The target is the Rus Holliday junction resolvase.

Target sequence: MNSLTITIPLPARAVSQNSRAHFRVKANATKLQRGIARIQCKKALKGESPPKWKKASIAIHAFFRTKTHPDPANFIGSLKASFDGIEDSGVIENDKNLWPERPTFGTDKDCPHVTLIITEEVEP

Starting nanobody, numbered sequentially along the chain: QVQLQESGGGLVQPGGSLRLSCAASGTGARLKDMGWYRQAPGKERELVASILRRDITNYAESVEGRFTISRDNVKNTLYLQMNSLKPEDTAMYYCRDWNRNSWGQGTQVTVSS

Backbone model:
């Protein structure tokens, strides 16, 4: 297996960090995002043993409701919990060696989402 | 094994257009999740455009509105229509099949006055 494709919801919009209630909502959203990525990776493995890749790249295909989208660097930052979930699944040994590529953007008015293609990088 | 071969690169003036092709051949050469990358001298390779299942397309911000990715699933050929070309688009362009982790050899695009 050389690559794995998962689809996840767009990351939740950051909530204000001005209150304890808002902080806890953000923490719960982060935990959910991490769990979704883990589960989607396990589903994509279709019962195979997790590959424990030493190094991988991740192509990021984001689909927003409109042509308006965040700055690419900020969007990568919003996926941090998803990268943690990929590690939790056993697809990669350590998410420090999961190298995100600059995202591409499209639209999906009915079902905004992110498609992640995780590809093993084999050193020469 | 799937082989990918790019063509259609060349020298073009700013504002011009080029159409790149990537022919997939070999046993089981059906296109799935495909993309175009480019690499300029001294820079990292970057994803320019992708076409996923059900022909859902995606673009890098730097080329959105100028480039169009498409494919012909009967001919197993991927295309990149590049309009309003700028000197910054000068690079070696590569076709990629993500599902098979395969790369083409590249085709040079040079945008110069």
């Amino acid at each position: 297996m050389n690559s794995l494709t998962i689809t996840i919801p767009l990351p939740a919009r950051a909530v204000s960090q001005n209150s304890r209630a808002h902080f806890r909502v953000k923490a719960n959203a982060t935990k959910l995002q991490r769990g979704i990525a883990r589960i989607q990776c396990k589903k994509a493995l279709k019962g195979e043993s997790p590959p424990k890749w030493k190094k991988a790249s991740i192509a990021i295909h984001a689909f927003f409701r409109t042509k308006t989208h965040p700055d690419p660097a900020n969007f990568i930052g919003s996926l941090k919990a998803s990268f943690d979930g990929i590690e939790d699944s056993g697809v990669i040994e350590n998410d420090k060696n999961l190298w995100p590529e600059r995202p591409t953007f499209g639209t999906d008015k009915d079902c905004p989402h992110v498609t992640l293609i995780i590809t093993e990088e084999v050193e020469p | 094994q799937v082989q990918l071969q790019e063509s259609g690169g060349g020298l073009v003036q700013p504002g011009g257009s080029l159409r790149l092709s990537c022919a997939a051949s070999g046993t089981g050469a059906r296109l799935k999740d495909m993309g175009w990358y480019r690499q300029a001298p001294g820079k990292e390779r970057e994803l320019v455009a992708s076409i996923l299942r059900r022909d859902i397309t995606n673009y890098a911000e730097s080329v959105e509105g100028r480039f169009t990715i498409s494919r012909d699933n009967v001919k197993n050929t991927l295309y990149l229509q590049m309009n309003s070309l700028k000197p910054e688009d000068t690079a070696m362009y590569y076709c990629r099949d993500w599902n098979r982790n395969s790369w083409g050899q590249g085709t040079q695009v040079t945008v110069s006055s």

All structures and binding effects described here are computed estimates, and confirming them would take experiments.

The first variant carries W98→F in the nanobody's CDR3, and its predicted binding is much weaker than that of the starting design. Binder W98 lies against target A59, H61 and I117, while its backbone hydrogen-bonds to target S3. The variant cannot be placed reliably on the target. Phenylalanine is still aromatic, but its single ring probably covers too little of this patch.

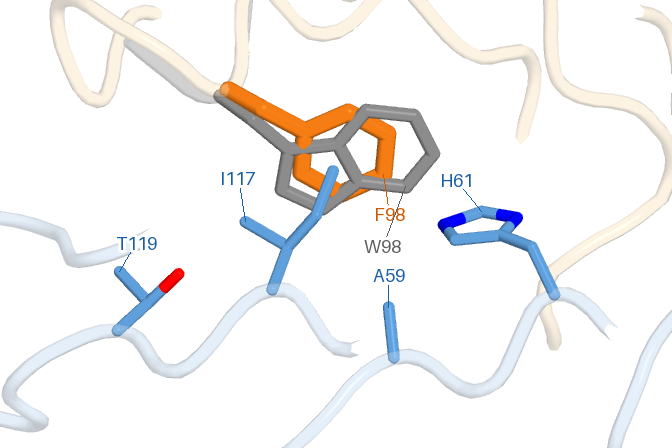
W98→F overlaid on the parent's pose, with the old side chain in gray, the new one in orange and target A59, H61, I117 and T119 in blue. Here and below, any dashes link polar atoms that lie close in one sampled model; the discussion ignores those that don't recur across predictions.

With T57→I/W98→L, computed binding goes down sharply. Binder T57, in CDR2, only grazes target F63 and G106, whereas leucine at 98 removes a broad ring system from the interface. No dependable model of the complex emerges. Loss of the indole is a plausible cause, although this variant does not separate the two changes.

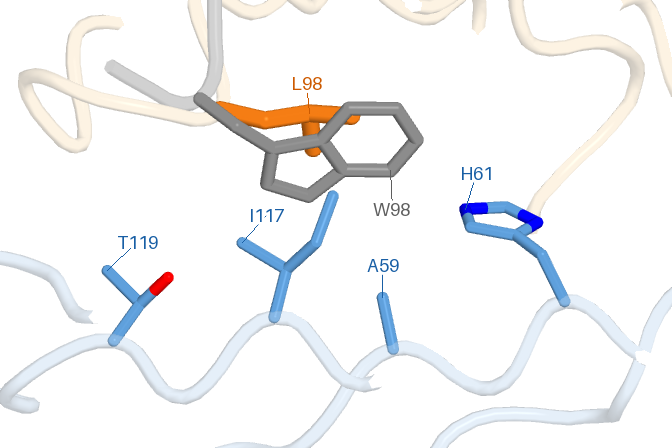
The W98→L change beside target A59, H61, I117 and T119.

The CDR2 change L52→Q is predicted to impair binding. Binder L52 rests on target H61, F63 and T115, and the variant's position on the target is uncertain. Glutamine brings an amide that needs hydrogen-bond partners, which may make it a poorer neighbor for the two target rings than a nonpolar leucine.

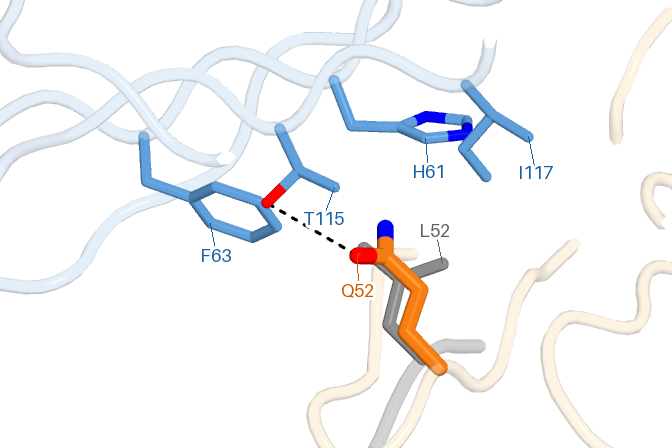
L52→Q with target H61, F63, T115 and I117.

For T57→I alone, predicted binding is weaker. The original threonine makes only glancing contact with target F63 and G106, and the variant has no well-defined placement, so the contacts do not explain the loss. The effect is smaller than that of T57→I/W98→L, suggesting that W98→L adds a penalty of its own.

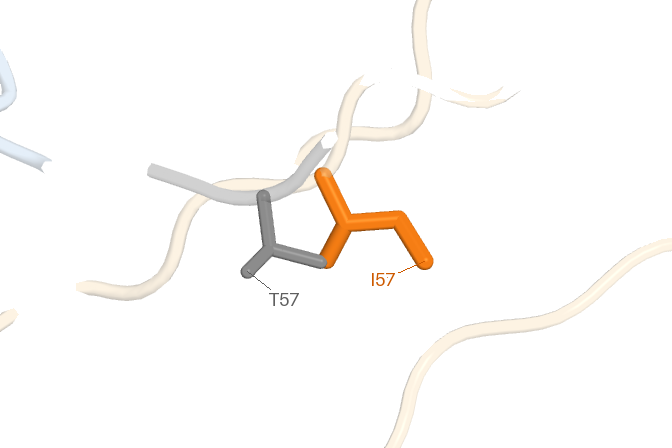
T57→I, with no target residue near enough to be drawn.

When L52→I is introduced, computed binding goes down. The leucine's contacts with target H61, F63 and T115 give way to an uncertain arrangement. Isoleucine has the same size and similar hydrophobicity but branches closer to the backbone, so the site appears to be sensitive to shape as well as polarity.

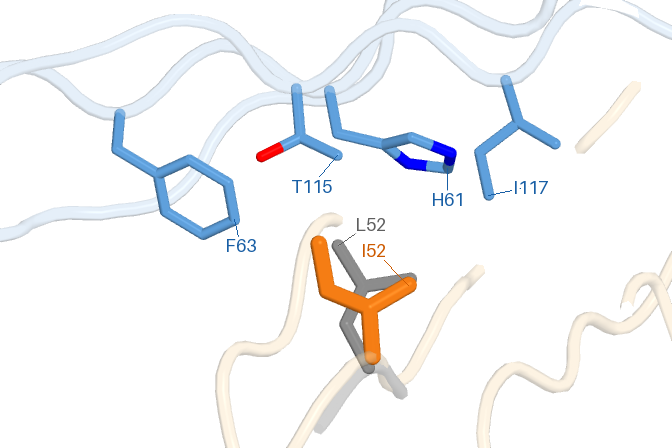
L52→I superimposed on the parent's pose, among target H61, F63, T115 and I117.

The W98→M variant has much weaker predicted binding, and the starting design remains the parent sequence. No trustworthy geometry is obtained for the methionine. Since phenylalanine and leucine also accompany large losses here, hydrophobicity alone seems insufficient: target A59, H61 and I117 probably favor the wide, flat surface of tryptophan.

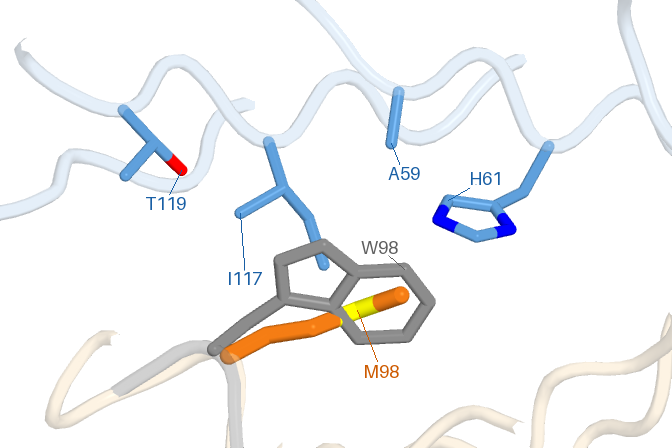
W98→M laid onto the parent's pose, with target A59, H61, I117 and T119.

With N58→L in CDR2, computed binding goes up sharply, and this variant becomes the parent sequence. Binder N58 sits against target H61, F63, T104 and F105, hydrogen-bonding to the T104 side chain and the backbones of T104 and G106. Leucine keeps the packing partners but cannot form those bonds. A likely interpretation is that nonpolar contact in this partly aromatic patch is worth more than hydrogen bonds that require an amide to shed its water. Elsewhere, binder N101 gains contact with target N2, binder L52 loses its packing against F63 and T115, and the backbone hydrogen bond between binder Y59 and target F105 drops out.

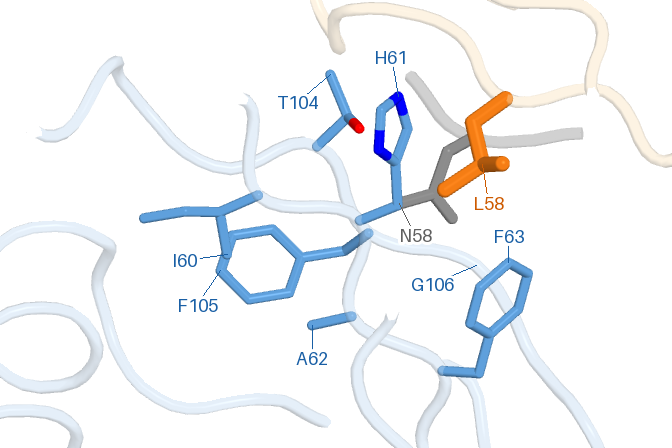
N58→L surrounded by target I60, H61, A62, F63, T104, F105 and G106.

The pair K32→N/I56→K is predicted to improve binding, and both changes join L58 in the parent sequence. Binder position 32, in CDR1, has no persistent target contact before or after. In CDR2, K56 preserves the isoleucine's contact with target F63 and adds a salt bridge to target D108, as suits a hydrocarbon chain with a charged tip. Binder L52 also regains target F63 and T115, and binder L58 reaches target A62. The contacts point toward position 56, but neither change is tested alone, so the gain belongs to the pair.

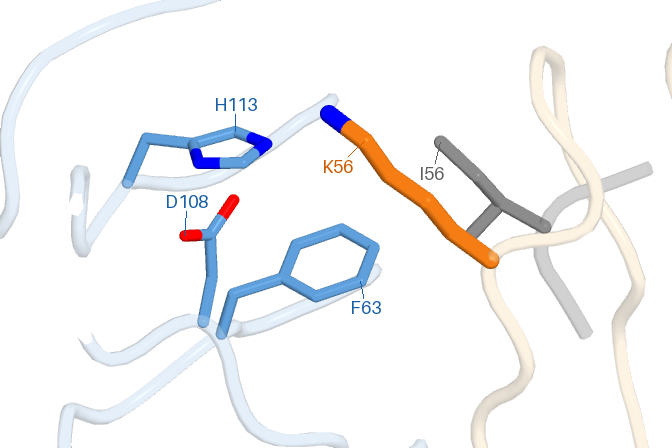
I56→K near target F63, D108 and H113.

Predicted binding is much weaker after S50→R in CDR2. The small binder serine hydrogen-bonds to target H61, a residue also contacted by binder L52, L58 and W98. The arginine variant cannot be positioned with confidence. Its long, charged side chain probably finds too little room in this crowded part of the interface.

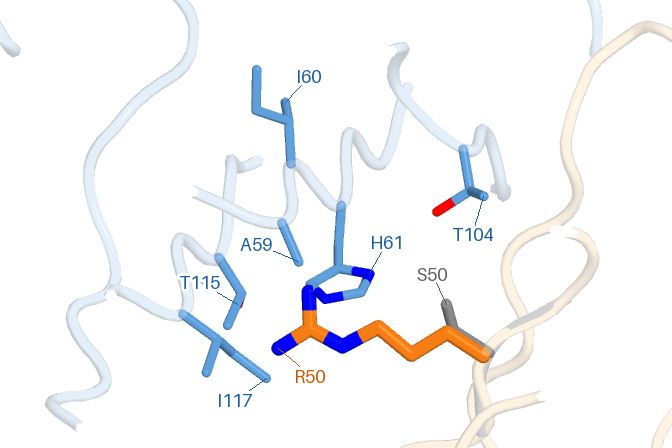
S50→R overlaid on the parent's pose, with target A59, I60, H61, T104, T115 and I117.

The change L52→S is predicted to impair binding severely. The parent's leucine spans target H61, F63 and T115, while the serine variant yields no reliable arrangement. Serine is both shorter and more polar, and would be expected to leave much of that surface uncovered.

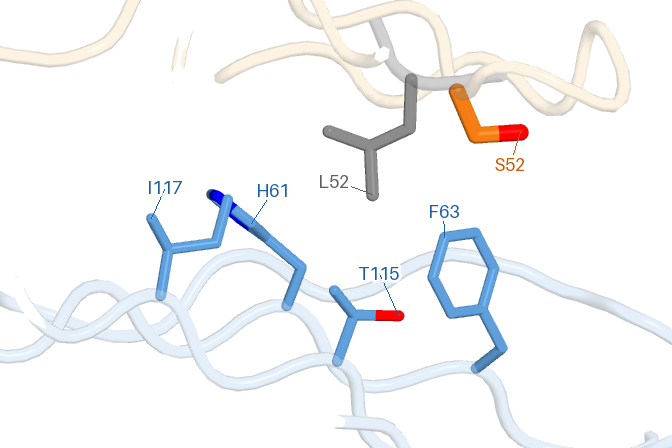
L52→S alongside target H61, F63, T115 and I117.

Combining L52→Q/Y59→H in CDR2 gives weaker predicted binding. Binder Q52 only brushes target H61, T115 and I117. Binder H59 skims target T104 and F105, without the backbone hydrogen bond to F105 that Y59 again makes in the current parent. The bond from binder S50 to target H61 and the salt bridge from binder K56 to target D108 are also lost, and binder D33 leaves target I117. New contacts from binder D33, L47 and K56 to target T5, H61 and H113, respectively, apparently do not compensate. The result agrees with the earlier L52→Q variant, though the share due to Y59→H is unknown.

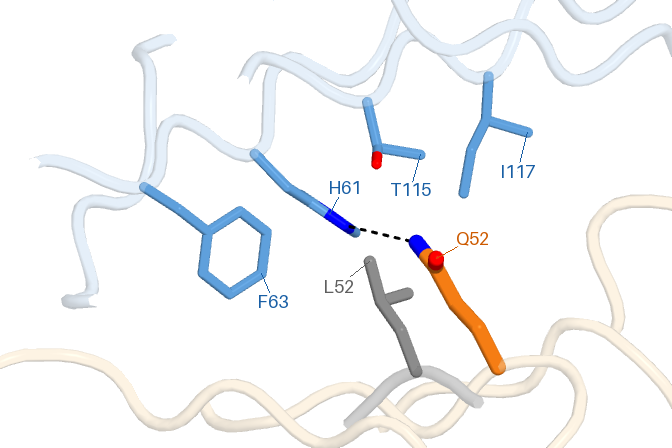
The L52→Q change of this pair, with target H61, F63, T115 and I117.

For L52→V, computed binding goes down steeply. Valine retains contact with target H61 but not with F63 or T115. Binder L58 loses target A62 and binder Y59 loses its backbone bond to target F105, while binder D33 and R53 pick up contacts with target T5. Every replacement tried at position 52 is unfavorable, and the shortest, serine and valine, fare worst. Although the parents differ, this suggests a need for both leucine's reach and its nonpolar, forked tip.

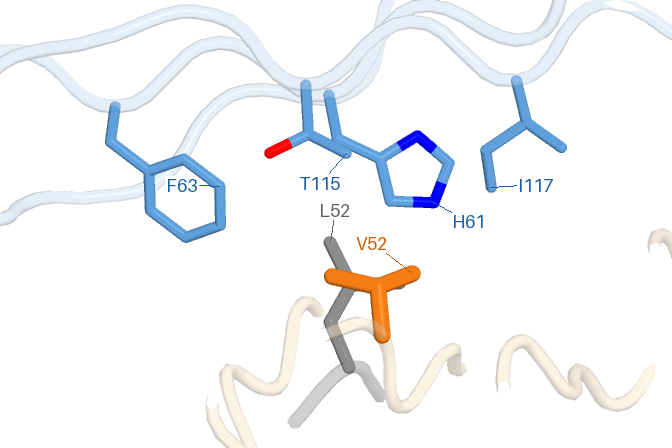
L52→V next to target H61, F63, T115 and I117.

The CDR3 variant N99→Q has stronger predicted binding and becomes the parent sequence. Binder N99 just grazes target S3; glutamine, longer by one methylene, comes lightly against N2, S3, T5 and I117. In the binder framework, E61 gains contact with target P72 and E64 hydrogen-bonds to target H69, although E61 also approaches the like-charged target D71. A small adjustment in how the nanobody sits may underlie the gain, which the faint contacts of Q99 do not by themselves explain.

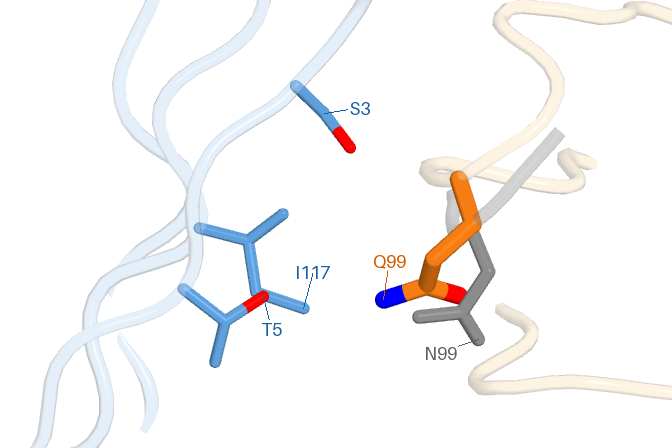
N99→Q with target S3, T5 and I117.

Y59→T is predicted to impair binding. The backbone hydrogen bond from binder Y59 to target F105 is replaced by marginal contact with T104 and F105. Binder S50 also loses a hydrogen bond to target T104, and binder L58 loses target A62, although binder E61 is no longer close to target D71. Because the bond at 59 uses main-chain atoms, the side chain presumably acts indirectly, with tyrosine helping to hold this stretch against the target strand.

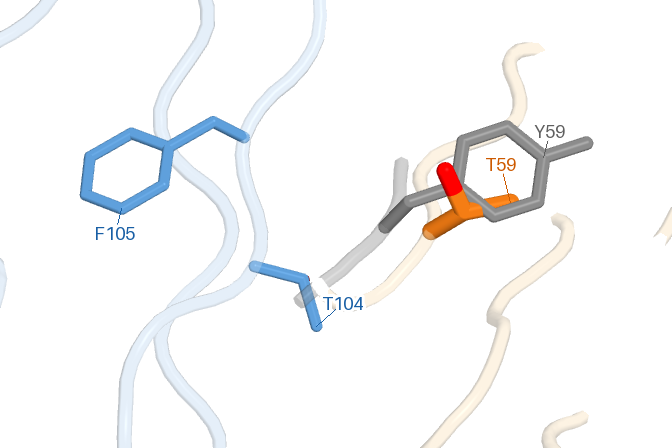
Y59→T beside target T104 and F105.

With L58→I, computed binding is essentially unchanged, and the parent sequence keeps its leucine. Isoleucine still meets target H61, F63, T104, F105 and G106, missing only A62. Hydrogen bonds from binder S50 to target T104 and from binder Y59 to target F105 disappear, as does contact between binder E61 and target H69. In exchange, binder L47 and K56 settle against target H61 and D108, respectively. These shifts seem to balance, implying that position 58 accepts either branching pattern in a nonpolar side chain of this size.

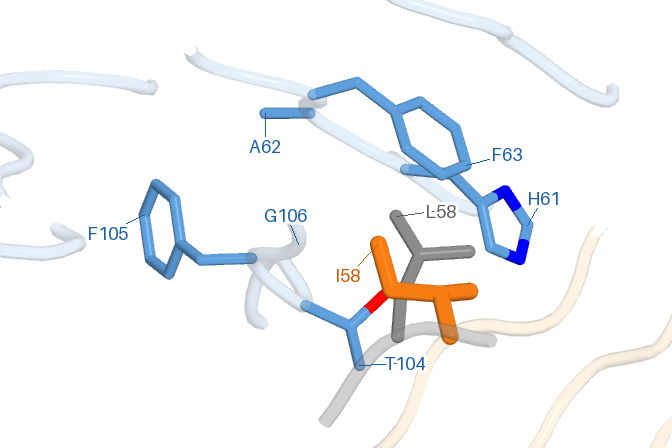
L58→I among target H61, A62, F63, T104, F105 and G106.

With L58→P at the same position, predicted binding is weaker. Proline keeps target H61 and F63 but gives up A62 and the stretch from T104 to G106. Binder S50 loses its bond to target T104, and binder E61 moves away from target D71 and P72. Proline is nonpolar, but its compact ring probably lacks the necessary reach and may also constrain the CDR2 backbone.

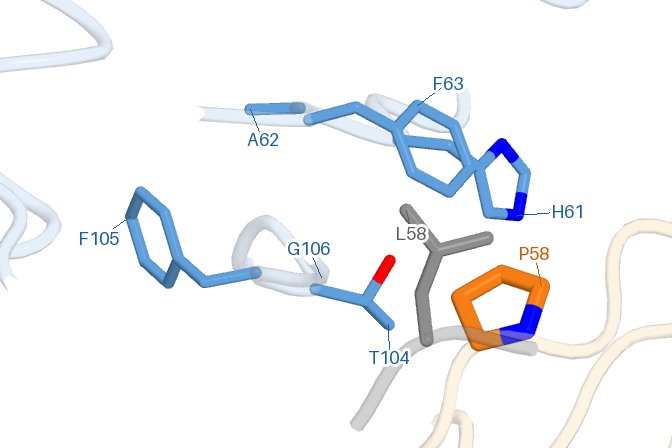
L58→P with target H61, A62, F63, T104, F105 and G106.

For Y59→F/R96→T, computed binding goes down by a large margin. In the parent, binder Y59 makes its backbone bond to target F105. Binder R96, a CDR3 residue that forms a salt bridge with target E101 in the starting design, now only brushes target T119 and E121. The variant removes a hydroxyl at one position and a long, positively charged side chain at the other. With no dependable model of the complex and neither change isolated, the loss cannot be assigned to either.

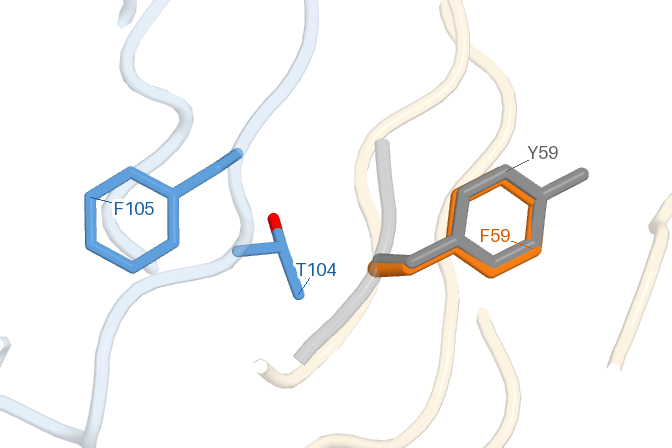
Y59→F laid onto the parent's pose, with target T104 and F105.

The best design overall carries K32→N/I56→K/N58→L/N99→Q. Its predicted binding is much stronger than that of the starting nanobody, and its interface is modelled with confidence.

Final sequence: QVQLQESGGGLVQPGGSLRLSCAASGTGARLNDMGWYRQAPGKERELVASILRRDKTLYAESVEGRFTISRDNVKNTLYLQMNSLKPEDTAMYYCRDWQRNSWGQGTQVTVSS

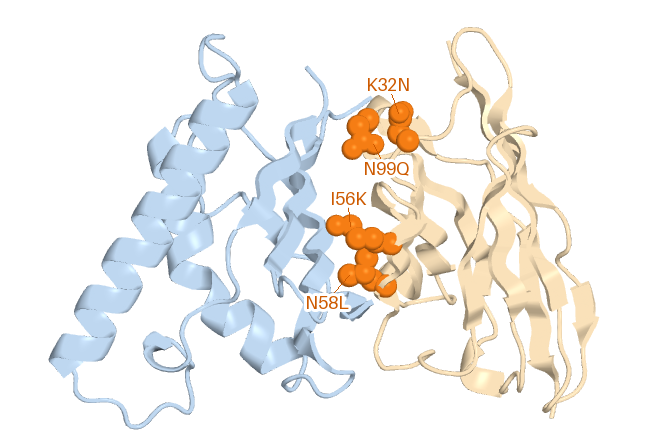
The whole final complex, with the target in pale blue, the binder in pale orange and the side chains that differ from the start as orange spheres.

The predictions favor a binder that covers the target's strands around H61 and F63 with well-fitted nonpolar side chains. Three binder positions stand out: tryptophan at 98 against target A59, H61 and I117; leucine at 52 against H61, F63 and T115; and leucine or isoleucine at 58, reaching from H61 and F63 across to T104, F105 and G106. Polar contacts support this core, with a small serine at binder 50 bonding to target H61 and T104, and tyrosine at binder 59 pairing its backbone with target F105.

Around the core, the predictions favor glutamine at binder 99 and lysine at 56 together with asparagine at 32. The lysine still lies against target F63 in the final model, but its salt bridge to D108 is not a steady feature. They disfavor smaller side chains at 98, shorter, polar or β-branched residues at 52, arginine at 50, isoleucine at 57 and threonine at 59, and they prefer leucine to either asparagine or proline at 58. Keeping binder R96 is prudent, although its replacement is examined only alongside a change at 59.